The target is a thioesterase from Malikia spinosa.

Target sequence: MPRLQFQPAARYAFATEMPIEPGQINEGGHLDNVQLLALVSVARTRFFTWLGYSVLDVAGHAFFVADQAVQYRSEGQPGEVLRIEMTPADLNPKGFDLMFRVSAAQSGREVALGKIGLVCVDMVSRKPSPMPEAFSQRLCAD

Starting binder sequence: SYYFLEKLFELIYYIDFEEIYELLKSLGSEISFYKTEEEFKKDKDFWIEYAKKKLKEYLKYLKN

Here is the predicted structure of the unmutated complex.
Amino acid sequence: MPRLQFQPAARYAFATEMPIEPGQINEGGHLDNVQLLALVSVARTRFFTWLGYSVLDVAGHAFFVADQAVQYRSEGQPGEVLRIEMTPADLNPKGFDLMFRVSAAQSGREVALGKIGLVCVDMVSRKPSPMPEAFSQRLCAD
Amino acid sequence: SYYFLEKLFELIYYIDFEEIYELLKSLGSEISFYKTEEEFKKDKDFWIEYAKKKLKEYLKYLKN
């Protein structure tokens, strides 16, 4: 059975930390995979805020997930704080990939690697559209 | 997996609109910003090229 084999980015421009909450633990005693992806979604929102924008409003544009893939490396455990690192990659006129790495903040143990494909959409036309130039420049600044 | 991926490439060149929509959904796409199927169909060339690019990229990530 084929498996995704990601390599981490050489560096990540952004990091945030979020504790694992008890309600996110599955019956097997570890962080539920769906809940991990929900935490990654929160981190993406924080990434846009860190850039100085909102995921829903970048000069009248919004970014939507067009594809997403994750390789799970280990399980998040009760009581751990997750460190989620993100960096943009593979910029093109209408979007970019957001590479991410999830680790246990206390130990540095790798929990997951992945990427989120983001498409820029003009919210008036509701069509995939070129990213505003100022935003593209901001993505490349760090 | 080699024969499966090769078959996917062949299908991309002949896939109709609904097959592209379903493929994007399987890749985790959130294309709900379209309000109608007709709106999505107007952008089908963009999504065909997007899907082709991503399948080639994911082939590189598969251990074989």

All structures and binding effects described here come from computation, and none has been measured in an experiment.

The first mutant combines I20A, E57Q and L62V. Binder Ile20 has no stable target contact, and Leu62 rests on target Pro2. Binder Glu57 forms a salt bridge with target Lys115 but lies near the like charges of Asp90 and Asp97. The predicted effect is positive, and this mutant becomes the reference. Ala20 stays off the interface, Val62 keeps the Pro2 contact, and Gln57 hydrogen-bonds to Asp97 and Lys115. A neutral amide plausibly suits this mixed-charge patch, although no mutation is tested alone.

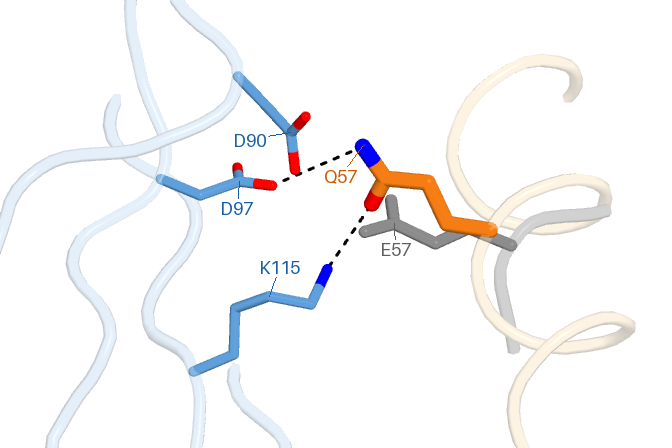
E57Q beside target Asp90, Asp97 and Lys115, with the old side chain in gray, the new one in orange and target residues in blue. The close-ups each come from a single predicted structure, whose polar contacts are dashed; only those that persist from model to model count as bonds in the text.

E30R reverses a charge in binder helix 3, where Glu30 packs against target Phe64 and Val65 and hydrogen-bonds to the Val65 backbone. Computed binding goes down. Arg30 retains the backbone pairing and packing with Val65, but loses the Phe64 contact and the side-chain hydrogen bond, which may account for the decline.

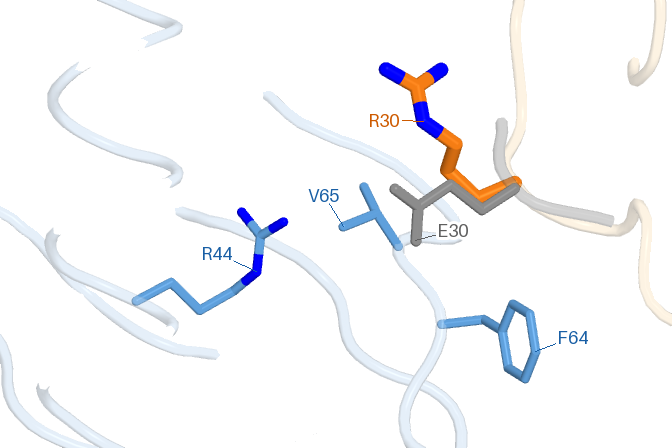
E30R with target Arg44, Phe64 and Val65.

F33G removes a binder ring that lies against target Phe64, Val121 and Pro128, while its backbone bonds to Arg126. This is expected to hurt badly, and no reliable complex emerges. Glycine probably leaves the nonpolar patch uncovered and loosens helix 3.

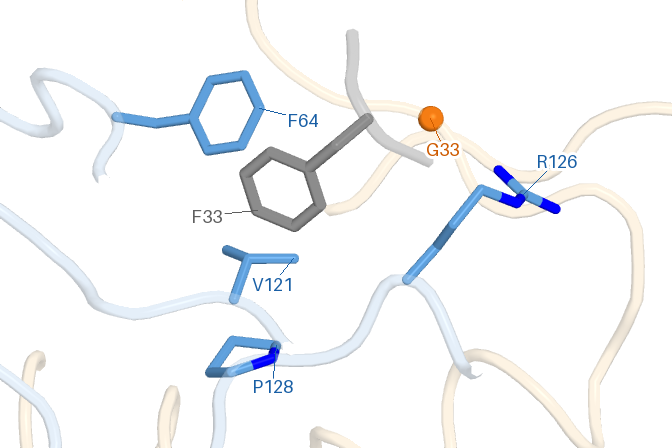
F33G overlaid on the reference pose, with target Phe64, Val121, Arg126 and Pro128.

Next come E6L, Y50L and K54L together. Binder Glu6 is off the interface. In helix 5, Tyr50 covers target Ala66, Asp67 and Val119 and hydrogen-bonds to Asp67, while Lys54 forms salt bridges with Asp67 and Asp97. Computed binding falls sharply, leaving the binder's placement uncertain. Leucines cannot satisfy these carboxylates, a likely cost, though the individual effects are unresolved.

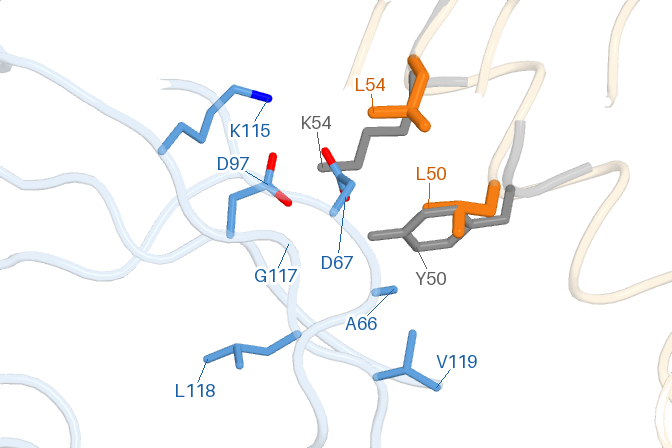
Y50L and K54L overlaid on the reference pose, with target residues including Asp67, Asp97 and Val119.

F46V shortens a helix 5 side chain that sits against target Lys94, Val119 and Pro128. The predicted effect is strongly negative, with no dependable pose. Valine is probably too small to span this surface and is also less suited to a helix.

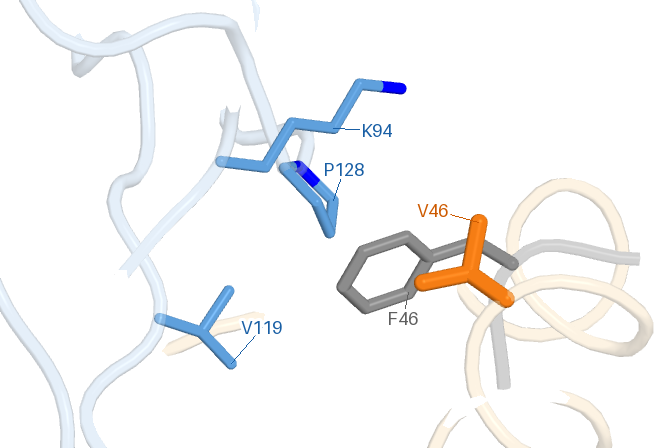
F46V overlaid on the reference pose, with target Lys94, Val119 and Pro128.

Another mutant carries Y3E, E30V and Y61H. Binder Tyr3 has no lasting target contact, Glu30 engages target Phe64 and Val65, and Tyr61 packs on Phe6 and Lys115 while pairing with the Gln5 backbone. The combination is expected to hurt severely, and the binding mode becomes uncertain. Losing the glutamate's hydrogen bond and shrinking the ring could both contribute.

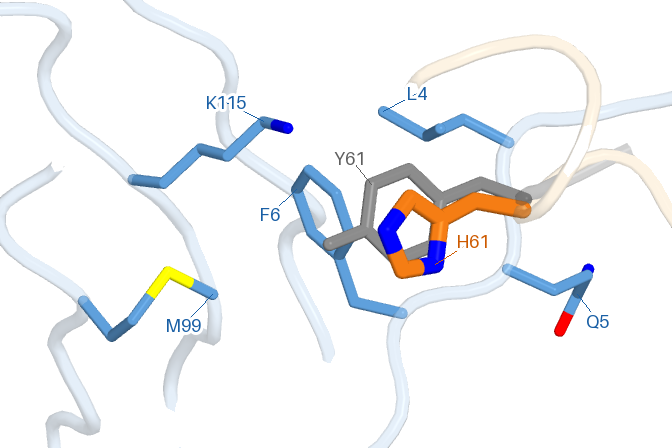
Y61H with target Leu4, Gln5, Phe6, Met99 and Lys115.

K35F alters a binder loop where Lys35 lies against target Arg126, placing positive charges together. Computed binding goes up, so K35F joins the reference. The pose shifts, and Phe35 packs on target Phe64, Val121 and Arg126. Binder Trp47 gains contact with target Val119 and Pro128, while binder Glu30 and Phe33 leave Phe64. The ring likely both relieves repulsion and covers nonpolar surface.

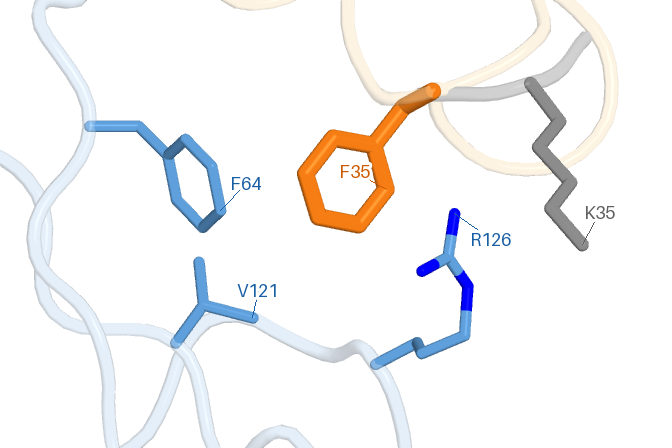
K35F with target Phe64, Val121 and Arg126, the old binder overlaid on the new pose.

F46L puts leucine in place of the binder ring that contacts target Lys94, Val119 and Pro128. Predicted binding drops steeply, and no pose can be trusted. Taken with the valine result, this suggests that hydrophobicity alone is insufficient and that the site needs a broad, flat side chain.

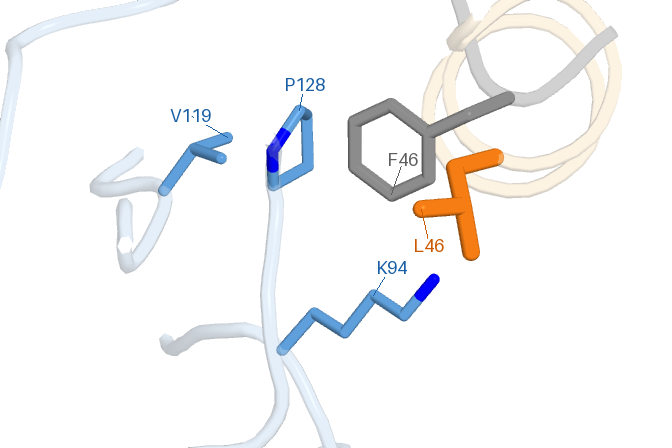
F46L overlaid on the reference pose, with target Lys94, Val119 and Pro128.

Y61W enlarges the binder residue that touches target Phe6 and Lys115 and pairs with the Gln5 backbone. The predicted effect is negative. Trp61 packs against all of these residues, but the backbone hydrogen bond disappears, perhaps because the bulkier ring displaces the main chain.

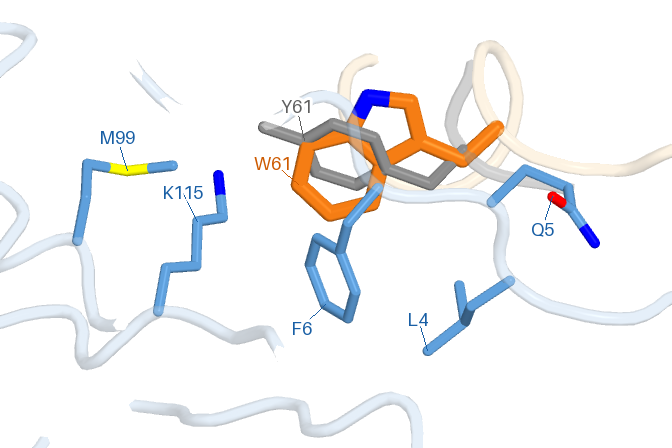
Y61W with target Leu4, Gln5, Phe6, Met99 and Lys115.

L27F, K54Q and Y58F are applied together. Binder Leu27 pairs with the backbone of target Gln68, and Lys54 forms salt bridges with Asp67 and Asp97. Binder Tyr58 packs around target Ala69 and hydrogen-bonds to Asp67 and Lys115. Computed binding goes down by a wide margin. Phe27 keeps its backbone bond, but Gln54 trades the salt bridges for a hydrogen bond to Lys115, and Phe58 only grazes target Leu4. Losing the polar partners of Asp67 is a plausible cause, though neither change is isolated.

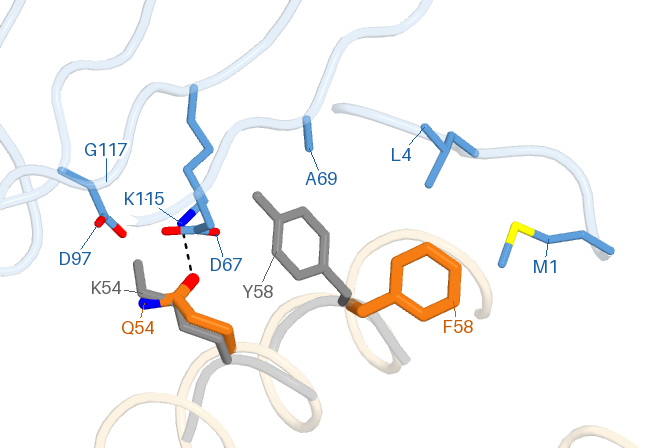
K54Q and Y58F with target residues including Leu4, Asp67, Ala69, Asp97 and Lys115.

I31Q introduces an amide in helix 3, where binder Ile31 rests on target Ala66. It is expected to hurt greatly, and the complex is no longer well defined. The alanine methyl group offers no hydrogen bond, so a nonpolar neighbor probably fits better.

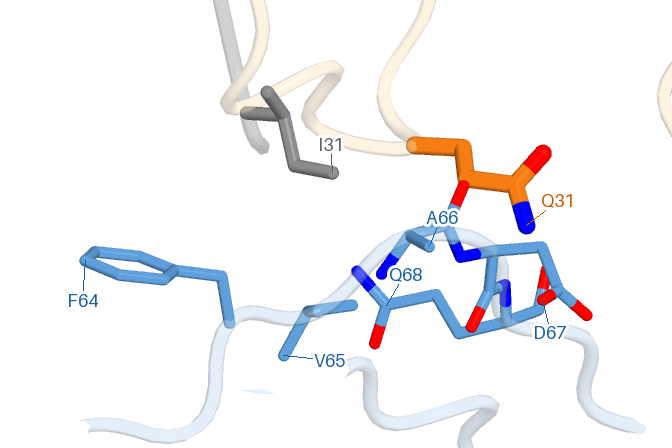
I31Q overlaid on the reference pose, with target Phe64 through Gln68.

I12G removes a side chain from binder helix 1 that makes no consistent target contact. The predicted effect is positive, and the mutation is carried forward. Gly12 is also off the interface, so the contacts do not explain the gain.

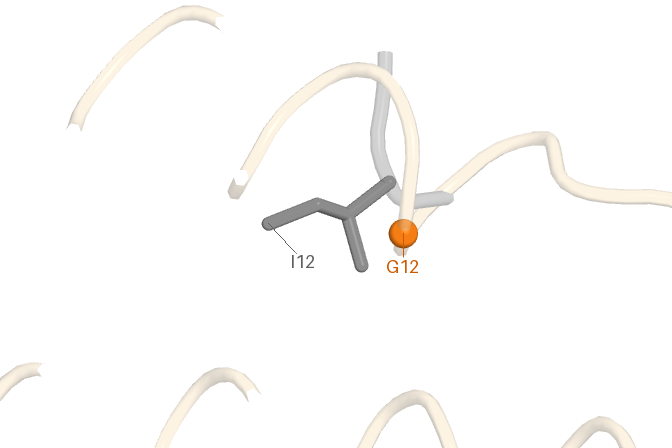
I12G, with no target residue near enough to show.

S29G affects the loop before helix 3, where binder Ser29 touches target Ala66 and hydrogen-bonds to its backbone. Computed binding declines. Gly29 loses these contacts and the pose shifts: binder Leu27 and Gly28 release target Gln68, and binder Glu30 switches backbone partners from Val65 to Val70. The serine appears to keep this segment aligned with the target strand.

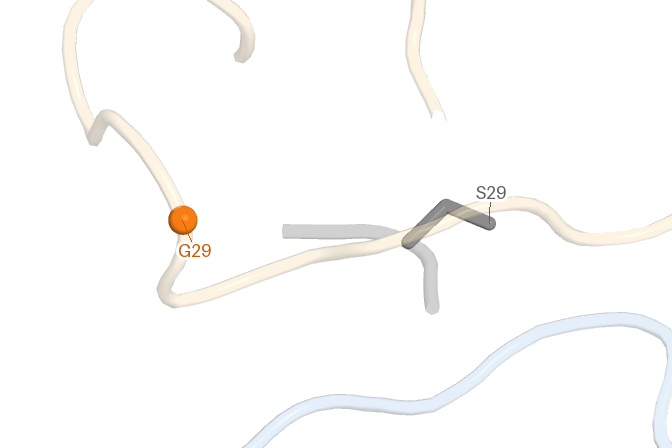
S29G, with the old binder overlaid on the new pose and no target residue near enough to show.

F40L changes a helix 4 residue with no persistent target contact. The predicted effect is large and negative. Leu40 is likewise off the interface, but the pose moves, and binder Gly28 and Glu30 lose their hydrogen bonds to target Gln68. Phe40 may support the binder's own fold.

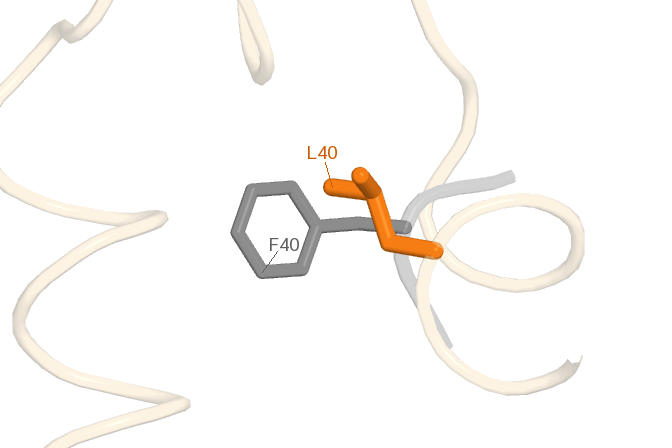
F40L, with no target residue near enough to show.

Y34S replaces a helix 3 residue that packs on target Phe64 and bonds to Arg126 through its backbone. Computed binding goes down markedly. Ser34 bonds to the backbone of target Val65 and Ala66 in a shifted pose, while binder residues 27 to 29 lose their hydrogen bonds to Ala66 and Gln68. The ring probably helps hold the alignment.

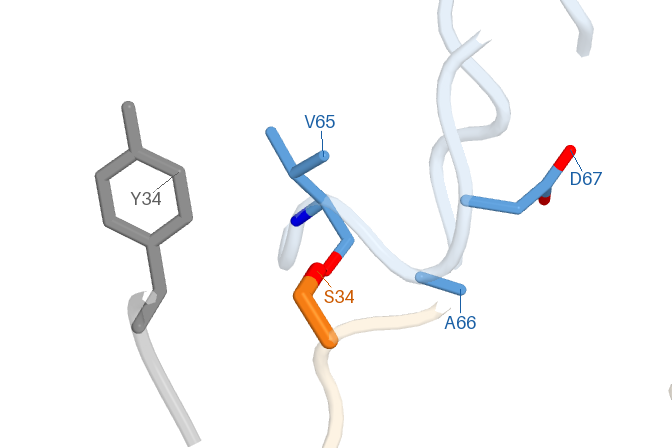
Y34S with target Val65, Ala66 and Asp67, the old binder overlaid on the new pose.

K7E, F9L and D16T alter binder helix 1 and the following loop, at positions without steady target contacts. Predicted binding is essentially unchanged, and the reference stands. The new residues also stay clear of the target, consistent with the neutral result.

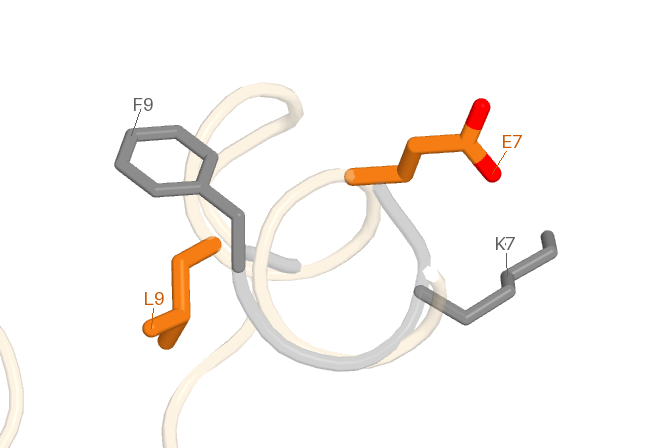
K7E and F9L, with the old binder overlaid on the new pose and no target residue near enough to show.

E37K reverses a charge in binder helix 4, where Glu37 does not engage the target. The predicted effect is neutral, and the mutation is not kept. Lys37 finds no target partner either, so charge here seems to matter little.

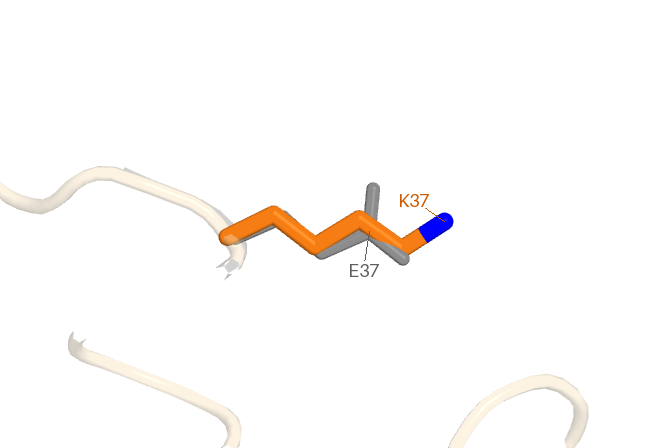
E37K, with no target residue near enough to show.

K7E is then tested alone, with binder Lys7 lying outside the interface. Computed binding holds level, and the reference is retained. Glu7 stays off the target, and a new contact between binder Tyr61 and target Leu4 brings no evident benefit.

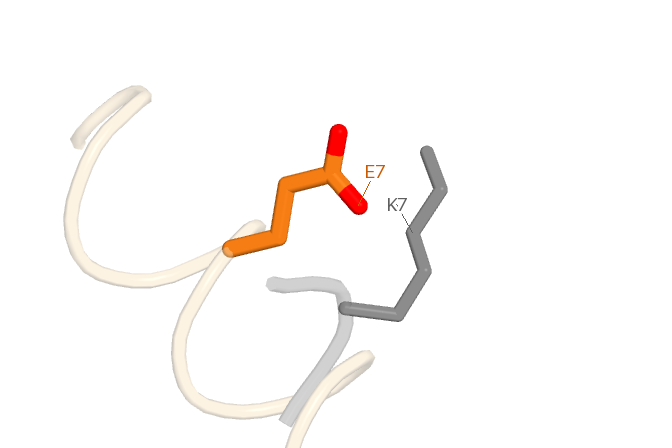
K7E, with the old binder overlaid on the new pose and no target residue near enough to show.

The best design overall carries I12G, I20A, K35F, E57Q and L62V. It has a confidently modelled interface and is predicted to bind far better than the starting design.

Final binder sequence: SYYFLEKLFELGYYIDFEEAYELLKSLGSEISFYFTEEEFKKDKDFWIEYAKKKLKQYLKYVKN

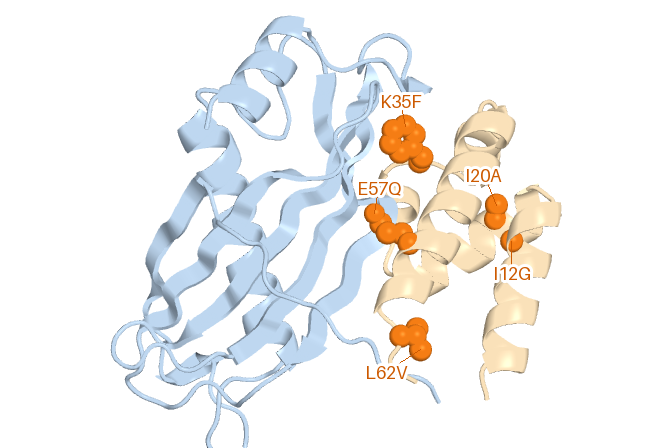
The final complex, with the target in pale blue, the binder in pale orange and side chains that differ from the start as orange spheres.

The predictions favor a binder that hydrogen-bonds along the target strand from Val65 to Gln68, with binder Ser29 and Glu30 holding the alignment and a nonpolar residue at 31 over target Ala66. They favor aromatic side chains at binder positions 34, 35 and 46, with Trp47 alongside, to cover target Phe64, Val119, Val121 and Pro128. Binder Phe33 and Phe40 also appear worth keeping, although neither is part of the final interface.

Target Asp67, Asp97 and Lys115 seem to suit polar partners, supplied by binder Tyr50, Lys54, Gln57 and Tyr58, though that evidence comes from combined mutations. Near the target's N-terminus, tyrosine is preferred to tryptophan at binder position 61. The predictions argue against shrinking the aromatic anchors, stripping polar groups from around target Asp67, disturbing the strand pairing, or placing a positive charge at binder position 35 beside target Arg126.